The target is V-type ATP synthase subunit F from the TACK group.

Target sequence: MGTSLRVSKGTIAVVGDETFVLGFRVAGAKKYFVVDVSAPEGVLKNELAQIFNSIYNDPDINLVIVHDALKSIVDKIRRALTHPLVIYVPDIKTASKMDVKEYYSSLIRRYLGISLELR

Starting minibinder: DSLLILAKQVFLEAIPQGYSPEEVKRVLEIFISSAPENNKDEEEVEEVVEFLKKLYLIYLKKEEKKS

All structures and binding outcomes described here come from computational prediction rather than measurement.

## Trial 1

The binder receives L12F, K25Q and F51M. L12, in helix 1, rests against target Y104 and I108; K25, in helix 2, has no stable contact; and F51, in helix 3, touches target L118. The variant ranks far lower than the starting design, which remains the parent sequence. No reliable pose emerges. A rigid ring may be too bulky at position 12, but the swaps cannot be judged separately.

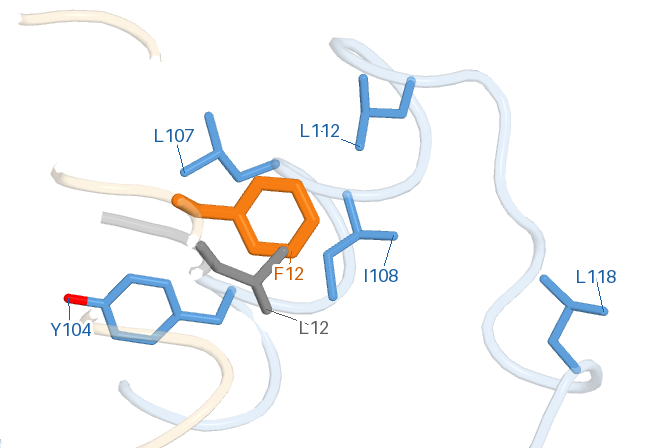
L12F near target Y104 and I108, with the old side chain in gray, the new one in orange and target residues in blue. These views use one predicted model apiece and draw its polar contacts as dashes; the description keeps to bonds found in a majority of the models.

## Trial 2

K8L replaces a helix 1 lysine that touches target L118 and hydrogen-bonds to the R119 backbone. Y19N replaces a loop tyrosine lying along target L85, V86 and I87. The pair outperforms the parent sequence in silico, and both swaps are kept. L8 meets target I108 as well as L118, while N19 only grazes I87. Leucine plausibly suits those nonpolar neighbors better than lysine, and the tyrosine's contacts appear dispensable.

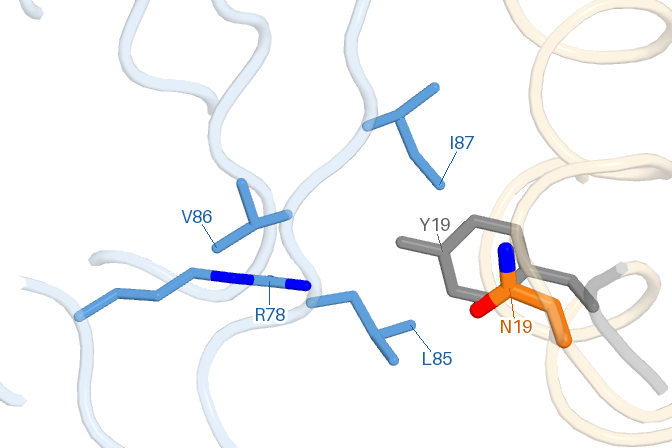
Y19N beside target L85, V86 and I87.

## Trial 3

I5L and Q9W alter helix 1, S34R helix 2 and K62Y helix 3. I5 skims the target, whereas Q9 touches target V89 and hydrogen-bonds to Y104. S34 sits against target I12 and G28, and K62 against Y111 and L112. The predicted loss is large, and the swaps are discarded. The binder cannot be placed with confidence, perhaps because tryptophan and arginine crowd sites that held smaller polar residues.

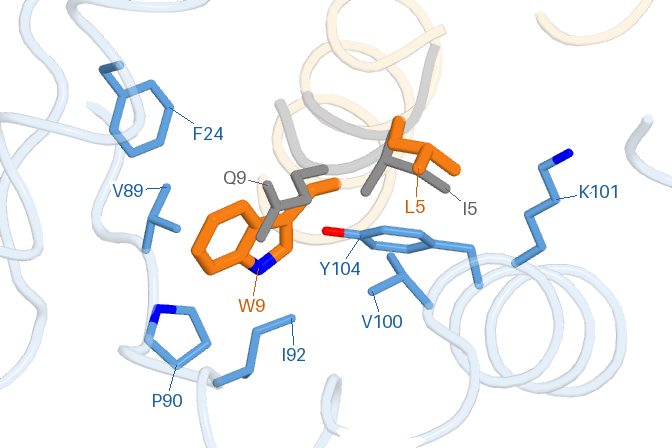
Q9W and I5L near target V89, V100 and Y104.

## Trial 4

This trial combines L4E, P16R, E23Q and F51M. In helix 1, L4 has no steady partner and P16 touches target Y111; E23, in helix 2, meets target L85, and F51 now meets L116. The design ranks higher and becomes the parent sequence. R16 reaches target L107 as well as Y111, Q23 keeps L85, E4 brushes R119, and M51 loses its contact. Replacing proline may steady the helix while adding reach, though no swap is tested alone.

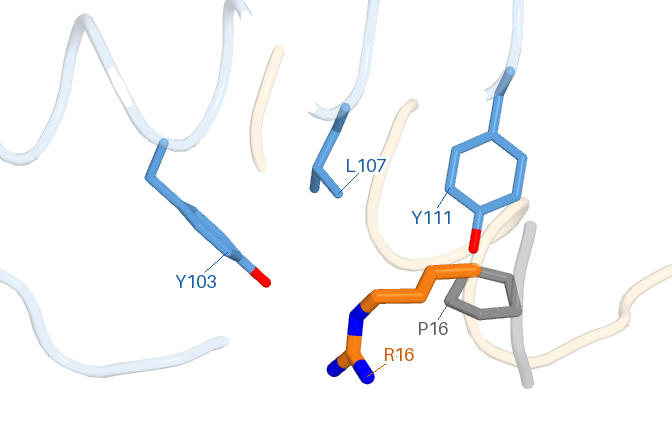
P16R beside target Y103, L107 and Y111.

## Trial 5

The swaps are I5W, E13G, R16V and N38W. I5 has little contact, E13 touches target P90 and hydrogen-bonds to Y104, and R16 lies on L107 and Y111. The binder's loop residue N38 bonds to the backbone of target R25. This variant underperforms badly in silico and is dropped. Both tryptophans gain nonpolar contacts and V16 keeps its partners, but G13 loses the bond to target Y104. Glycine also tends to destabilize helices, which may add to the cost.

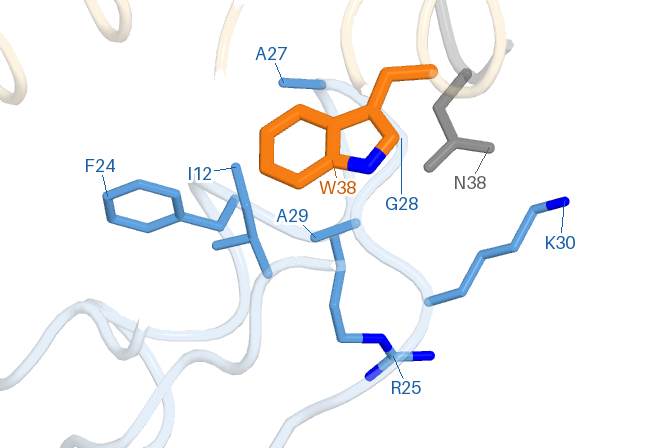
N38W among target I12, F24, A27 and G28.

## Trial 6

R16W changes the arginine on target L107 and Y111. N19V and N39L change loop residues that graze target L85 and I87, and V26, respectively. The result ranks far below the parent sequence, which stands. W16 only skims target Y111, V19 adds nothing, and L39 has no lasting contact. A stiff indole may be unable to follow the target helix as arginine does.

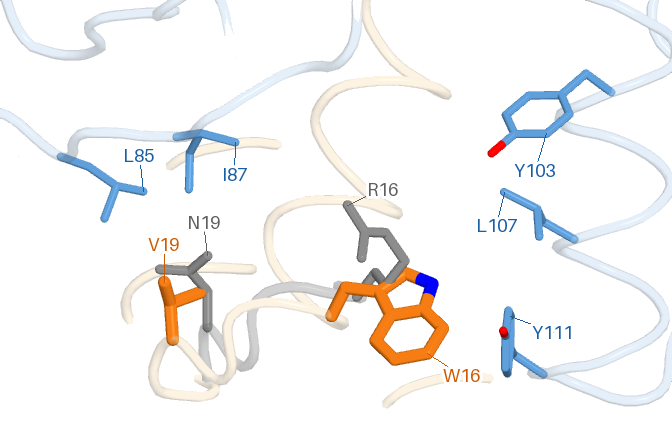
R16W and N19V with target L107, Y111, L85 and I87.

## Trial 7

Q17H replaces the helix 1 glutamine that hydrogen-bonds to the backbone of target Y88, and L60R replaces a helix 3 leucine grazing target T3. A predicted loss follows, so neither is kept. H17 preserves the bond and adds target I87, but binder A14 loses I87 and Q23 loses L85. The ring may disturb neighboring packing, although the contacts give no clear explanation.

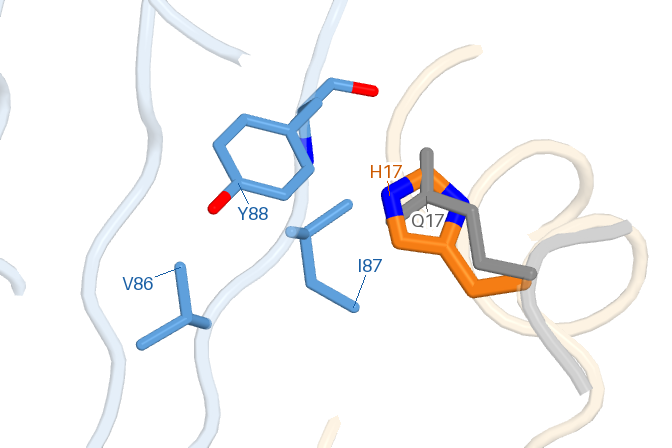
Q17H against target V86, I87 and Y88.

## Trial 8

Helix 2 takes L28Y, F31W and E37K, and helix 3 takes L55F. L28 touches target L5, F31 touches A27, E37 forms a salt bridge with K30, and L55 meets L112 and L116. The combination ranks lower and is set aside. W31 and F55 broaden their nonpolar contacts, but Y28 and K37 lose their partners. Placing lysine opposite target K30 trades attraction for likely repulsion.

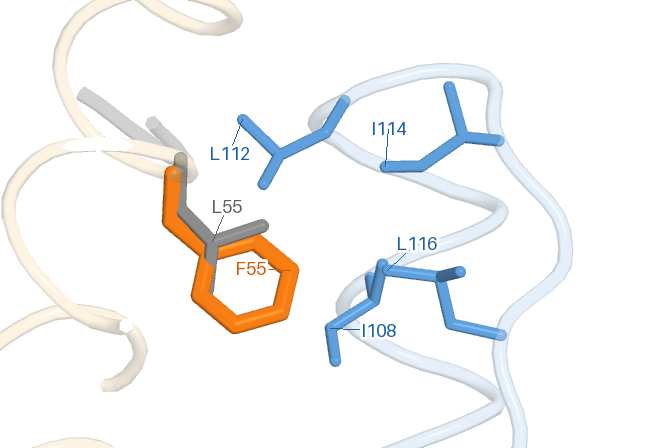
L55F among target I108, L112, I114 and L116.

## Trial 9

L3F, near the binder's N terminus, accompanies L28Q, I30K and E37K in helix 2. L3 touches target A27, L28 touches L5, I30 nestles against I12, N62 and L63, and E37 pairs with K30. The variant underperforms in silico, leaving the parent sequence unchanged. F3 keeps its contact, but the salt bridge and position 28's hold on target L5 vanish again. The binder's new K30 leaves target I12, suggesting that charge fits this hydrophobic site poorly.

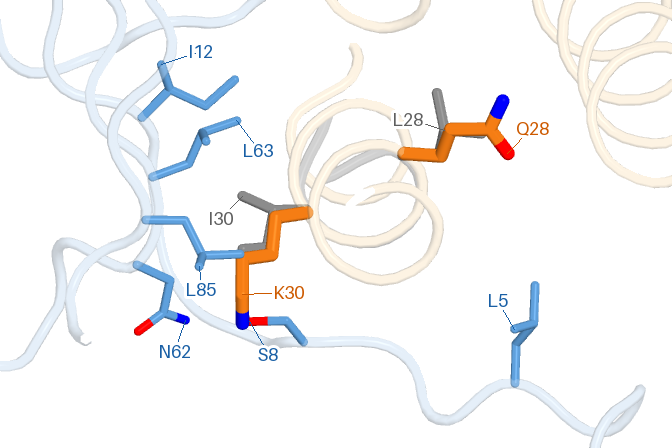
I30K and L28Q near target L5, I12, N62 and L63.

## Trial 10

V27L, I30Y, S34K and E37D all fall in helix 2. V27 touches target L63 and I87, I30 and S34 share target I12, and E37 pairs with target K30. These swaps bring a large predicted loss and are rejected. L27 keeps its partners, D37 keeps the salt bridge, and K34 adds a bond to the target G10 backbone. Y30, however, retains only target N62, so the ring may fit poorly between I12 and L63.

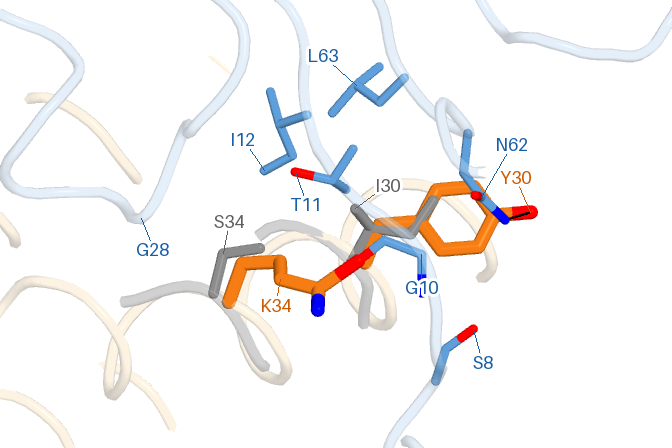
I30Y and S34K near target G10, I12, N62 and L63.

## Trial 11

L6T alters a helix 1 contact with target F24, and Y56D a helix 3 contact with target L5. The pair ranks lower and is not retained. T6 still touches target F24, but D56 loses L5, as do binder K25 and L28. A carboxylate probably disrupts the nonpolar surface on which the target's N-terminal segment rests.

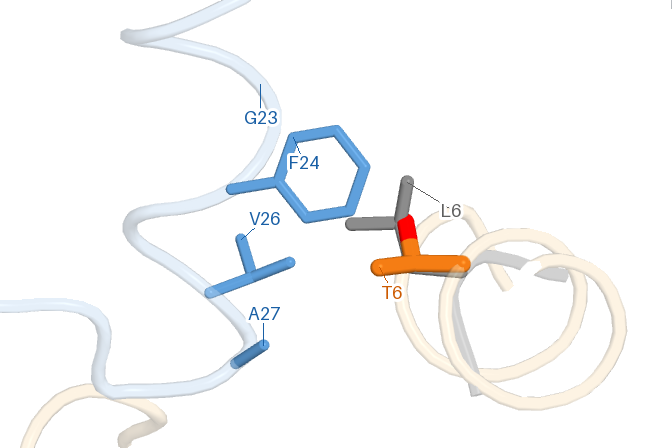
L6T beside target G23, F24 and A27.

## Trial 12

E13Q and R16Y in helix 1 join R26N in helix 2 and Y56F in helix 3. E13 hydrogen-bonds to target Y104, R16 spans L107 and Y111, R26 touches L85, and Y56 touches L5. The parent sequence outperforms this variant in silico and stays. F56 keeps its contact, but Q13 loses target Y104, Y16 loses L107, and N26 only brushes L85. Glutamate's charge may make it the better acceptor for the tyrosine hydroxyl.

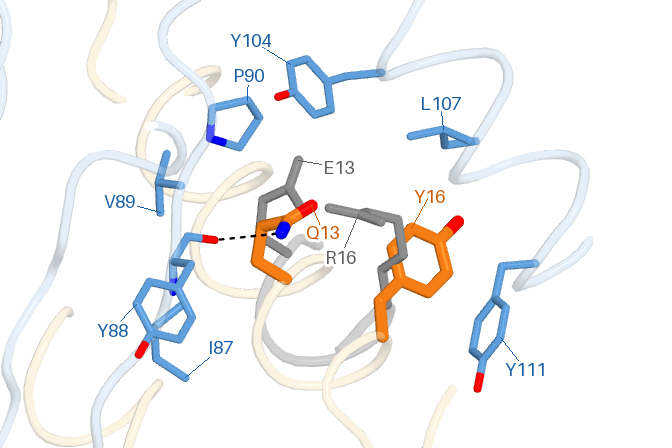
E13Q and R16Y near target P90, Y104, L107 and Y111.

## Trial 13

Here the swaps are E29A, N38W and I58E. E29, in helix 2, touches target L5 and bonds to the R6 backbone; N38 bonds to the target R25 backbone; and I58, in helix 3, meets target L112 and I114. The outcome is a predicted loss, and all are abandoned. The pose shifts, A29 loses its contacts, and E58 puts charge against hydrophobic side chains. W38 again gains packing without its backbone bond, possibly displacing the binder.

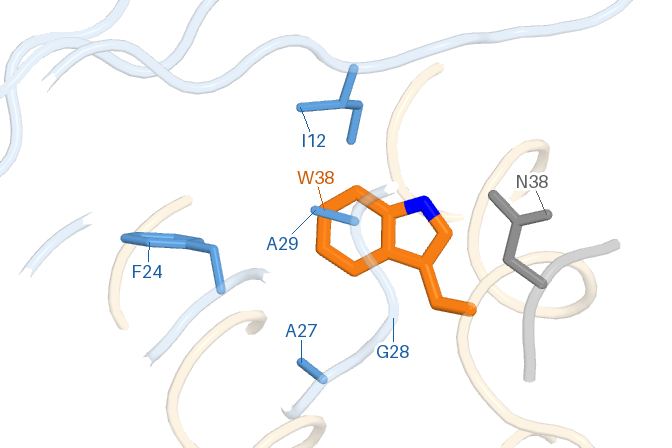
N38W near target I12, F24 and A27, with the old binder laid onto the new pose.

## Trial 14

D1E, L6F, A14W and Q23S change the binder's N terminus and first two helices. The old residues touch target I92, F24, I87 and L85, respectively. The design ranks much lower and is discarded. F6 reaches target I12 and I65, W14 stays on I87, E1 leaves I92, and S23 loses contact. The pose moves and binder Q9 loses its bond to the target P90 backbone, suggesting that the larger rings push helix 1 out of place.

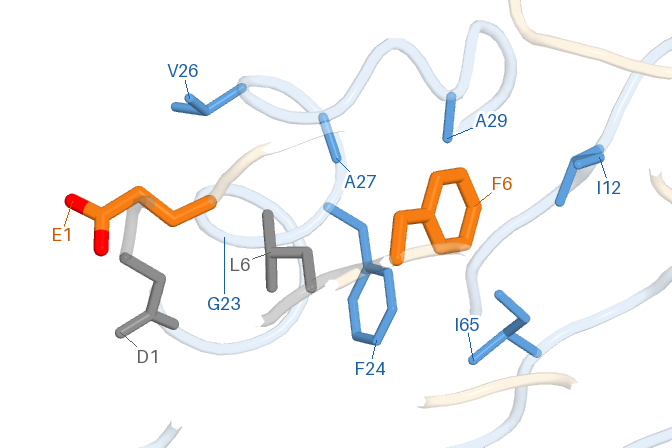
L6F and D1E near target I12, F24, A27 and I65.

## Trial 15

V27I adds a carbon to the helix 2 residue touching target L63 and I87. E47R and K65E reverse charges at helix 3 positions without steady target contacts. Together they yield a predicted gain and enter the parent sequence. I27 touches target L63 and L85, binder V10 picks up I87, and R47 and E65 remain unengaged. Isoleucine may fit these strands more snugly, but indirect effects of the charge swaps cannot be excluded.

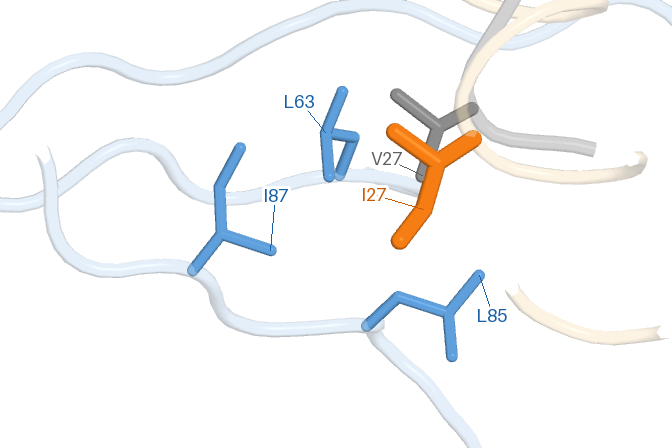
V27I against target L63, L85 and I87.

## Trial 16

I30L, F31W and S34M in helix 2 come with N38S in the following loop. I30 touches target I12, N62 and L63; F31 touches A27; S34 touches I12 and G28; and N38 bonds to the R25 backbone. The variant outperforms the parent sequence in silico and replaces it. L30 keeps target I12, W31 adds F24, M34 extends to A27 and A29, and S38 bonds to the V26 backbone. Fuller nonpolar packing beside a small polar loop residue is a plausible reason, with the credit shared.

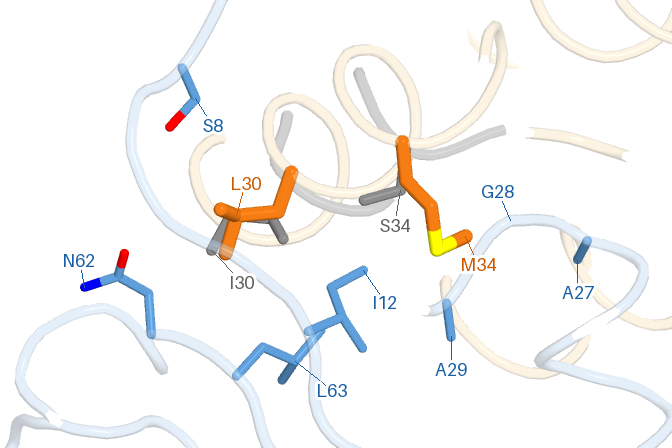
I30L and S34M near target I12, A27, G28 and N62.

## Trial 17

L6Y in helix 1 and I32Q in helix 2 accompany the loop swaps S38Y and K40R. L6 touches target G23 and F24, I32 touches L5, and S38 and K40 both engage V26. A large predicted loss leaves the parent sequence in place. Y6 adds target A27, but Q32 and R40 disengage, and Y38 forfeits the backbone bond. As with tryptophan earlier, a ring at position 38 seems a poor substitute for that bond.

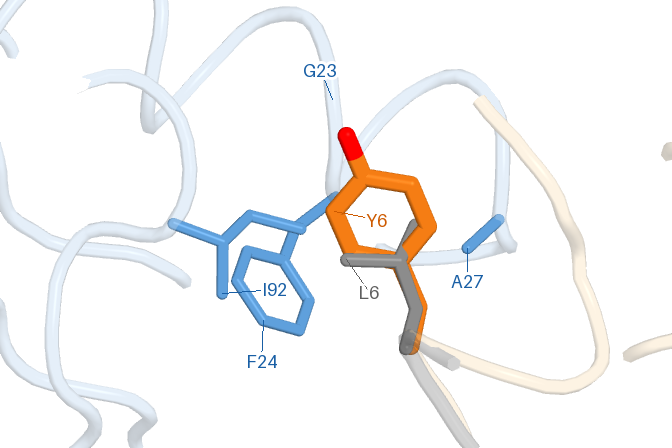
L6Y beside target G23, F24 and A27.

## Trial 18

L3E, Q9W and E37I are tested together. L3 touches target A27, Q9 hydrogen-bonds to target Y104 and the P90 backbone, and E37 pairs with target K30. The variant ranks far lower and is dropped. As in the earlier trial containing Q9W, no dependable pose is found. This casts suspicion on tryptophan in that polar site, although isoleucine also cannot form a salt bridge.

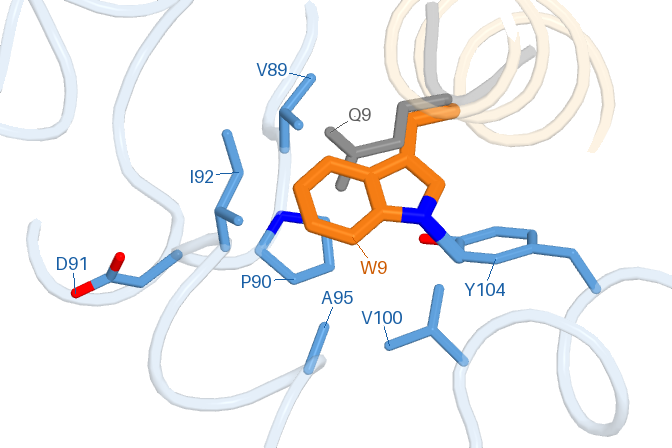
Q9W among target V89, P90, I92 and Y104.

## Trial 19

E29Q neutralizes the helix 2 residue on target L5 and R6, while S38E enlarges the loop residue bonded to the target V26 backbone. The pair underperforms in silico and is not adopted. Q29 loses its contacts, and E38 exchanges the backbone bond for a salt bridge with target K30. That solvent-facing type of interaction may not compensate for the lost backbone bonds.

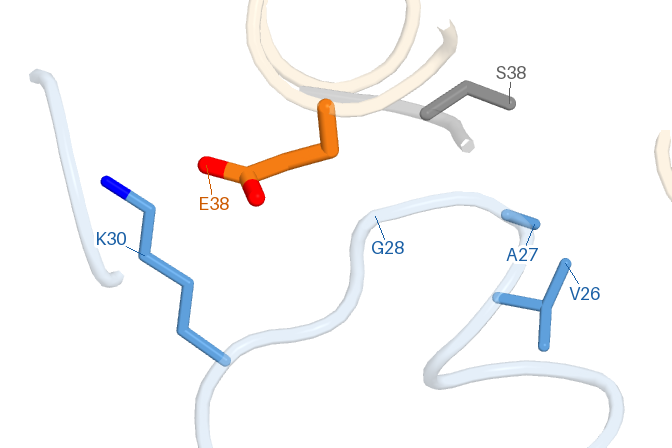
S38E near target V26, G28 and K30.

## What the predictions favor

The best design comes from trial 16 and carries the swaps from trials 2, 4, 15 and 16. It ranks far above the start, with a confidently predicted interface.

Final sequence: DSLEILALQVFLEAIRQGNSPEQVKRILELWISMAPESNKDEEEVERVVEMLKKLYLIYLKKEEEKS

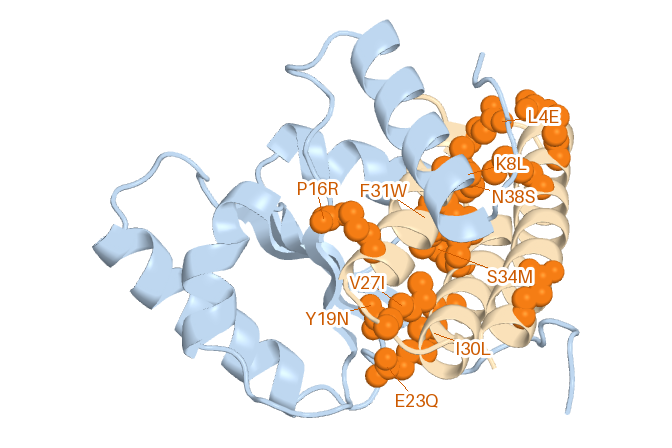
The final complex, with the target in pale blue, the binder in pale orange and side chains that differ from the start as orange spheres.

Because the swaps come in groups, each positional preference is an inference. The predictions favor leucine at binder positions 8 and 12, facing target I108, and at position 6, facing F24. Binder I27, L30, W31 and M34 give nonpolar cover to target L63, L85, I12, F24 and A27. Hydrophobic side chains at binder positions 28, 32 and 56 hold target L5, while L55 and I58 cover L112.

The favored polar contacts are specific: binder Q9 and E13 bond to target Y104, and the long, flexible R16 lies along L107 and Y111. Binder Q17, E29 and the small S38 bond to the target backbone, and E37 pairs with target K30.

The predictions argue against aromatic rings at binder positions 6, 9, 16, 30 and 38, positive charge at 30, 34 and 37, and polar replacements around target L5. Extra packing tends to rank well when the existing pose and hydrogen bonding to the target survive.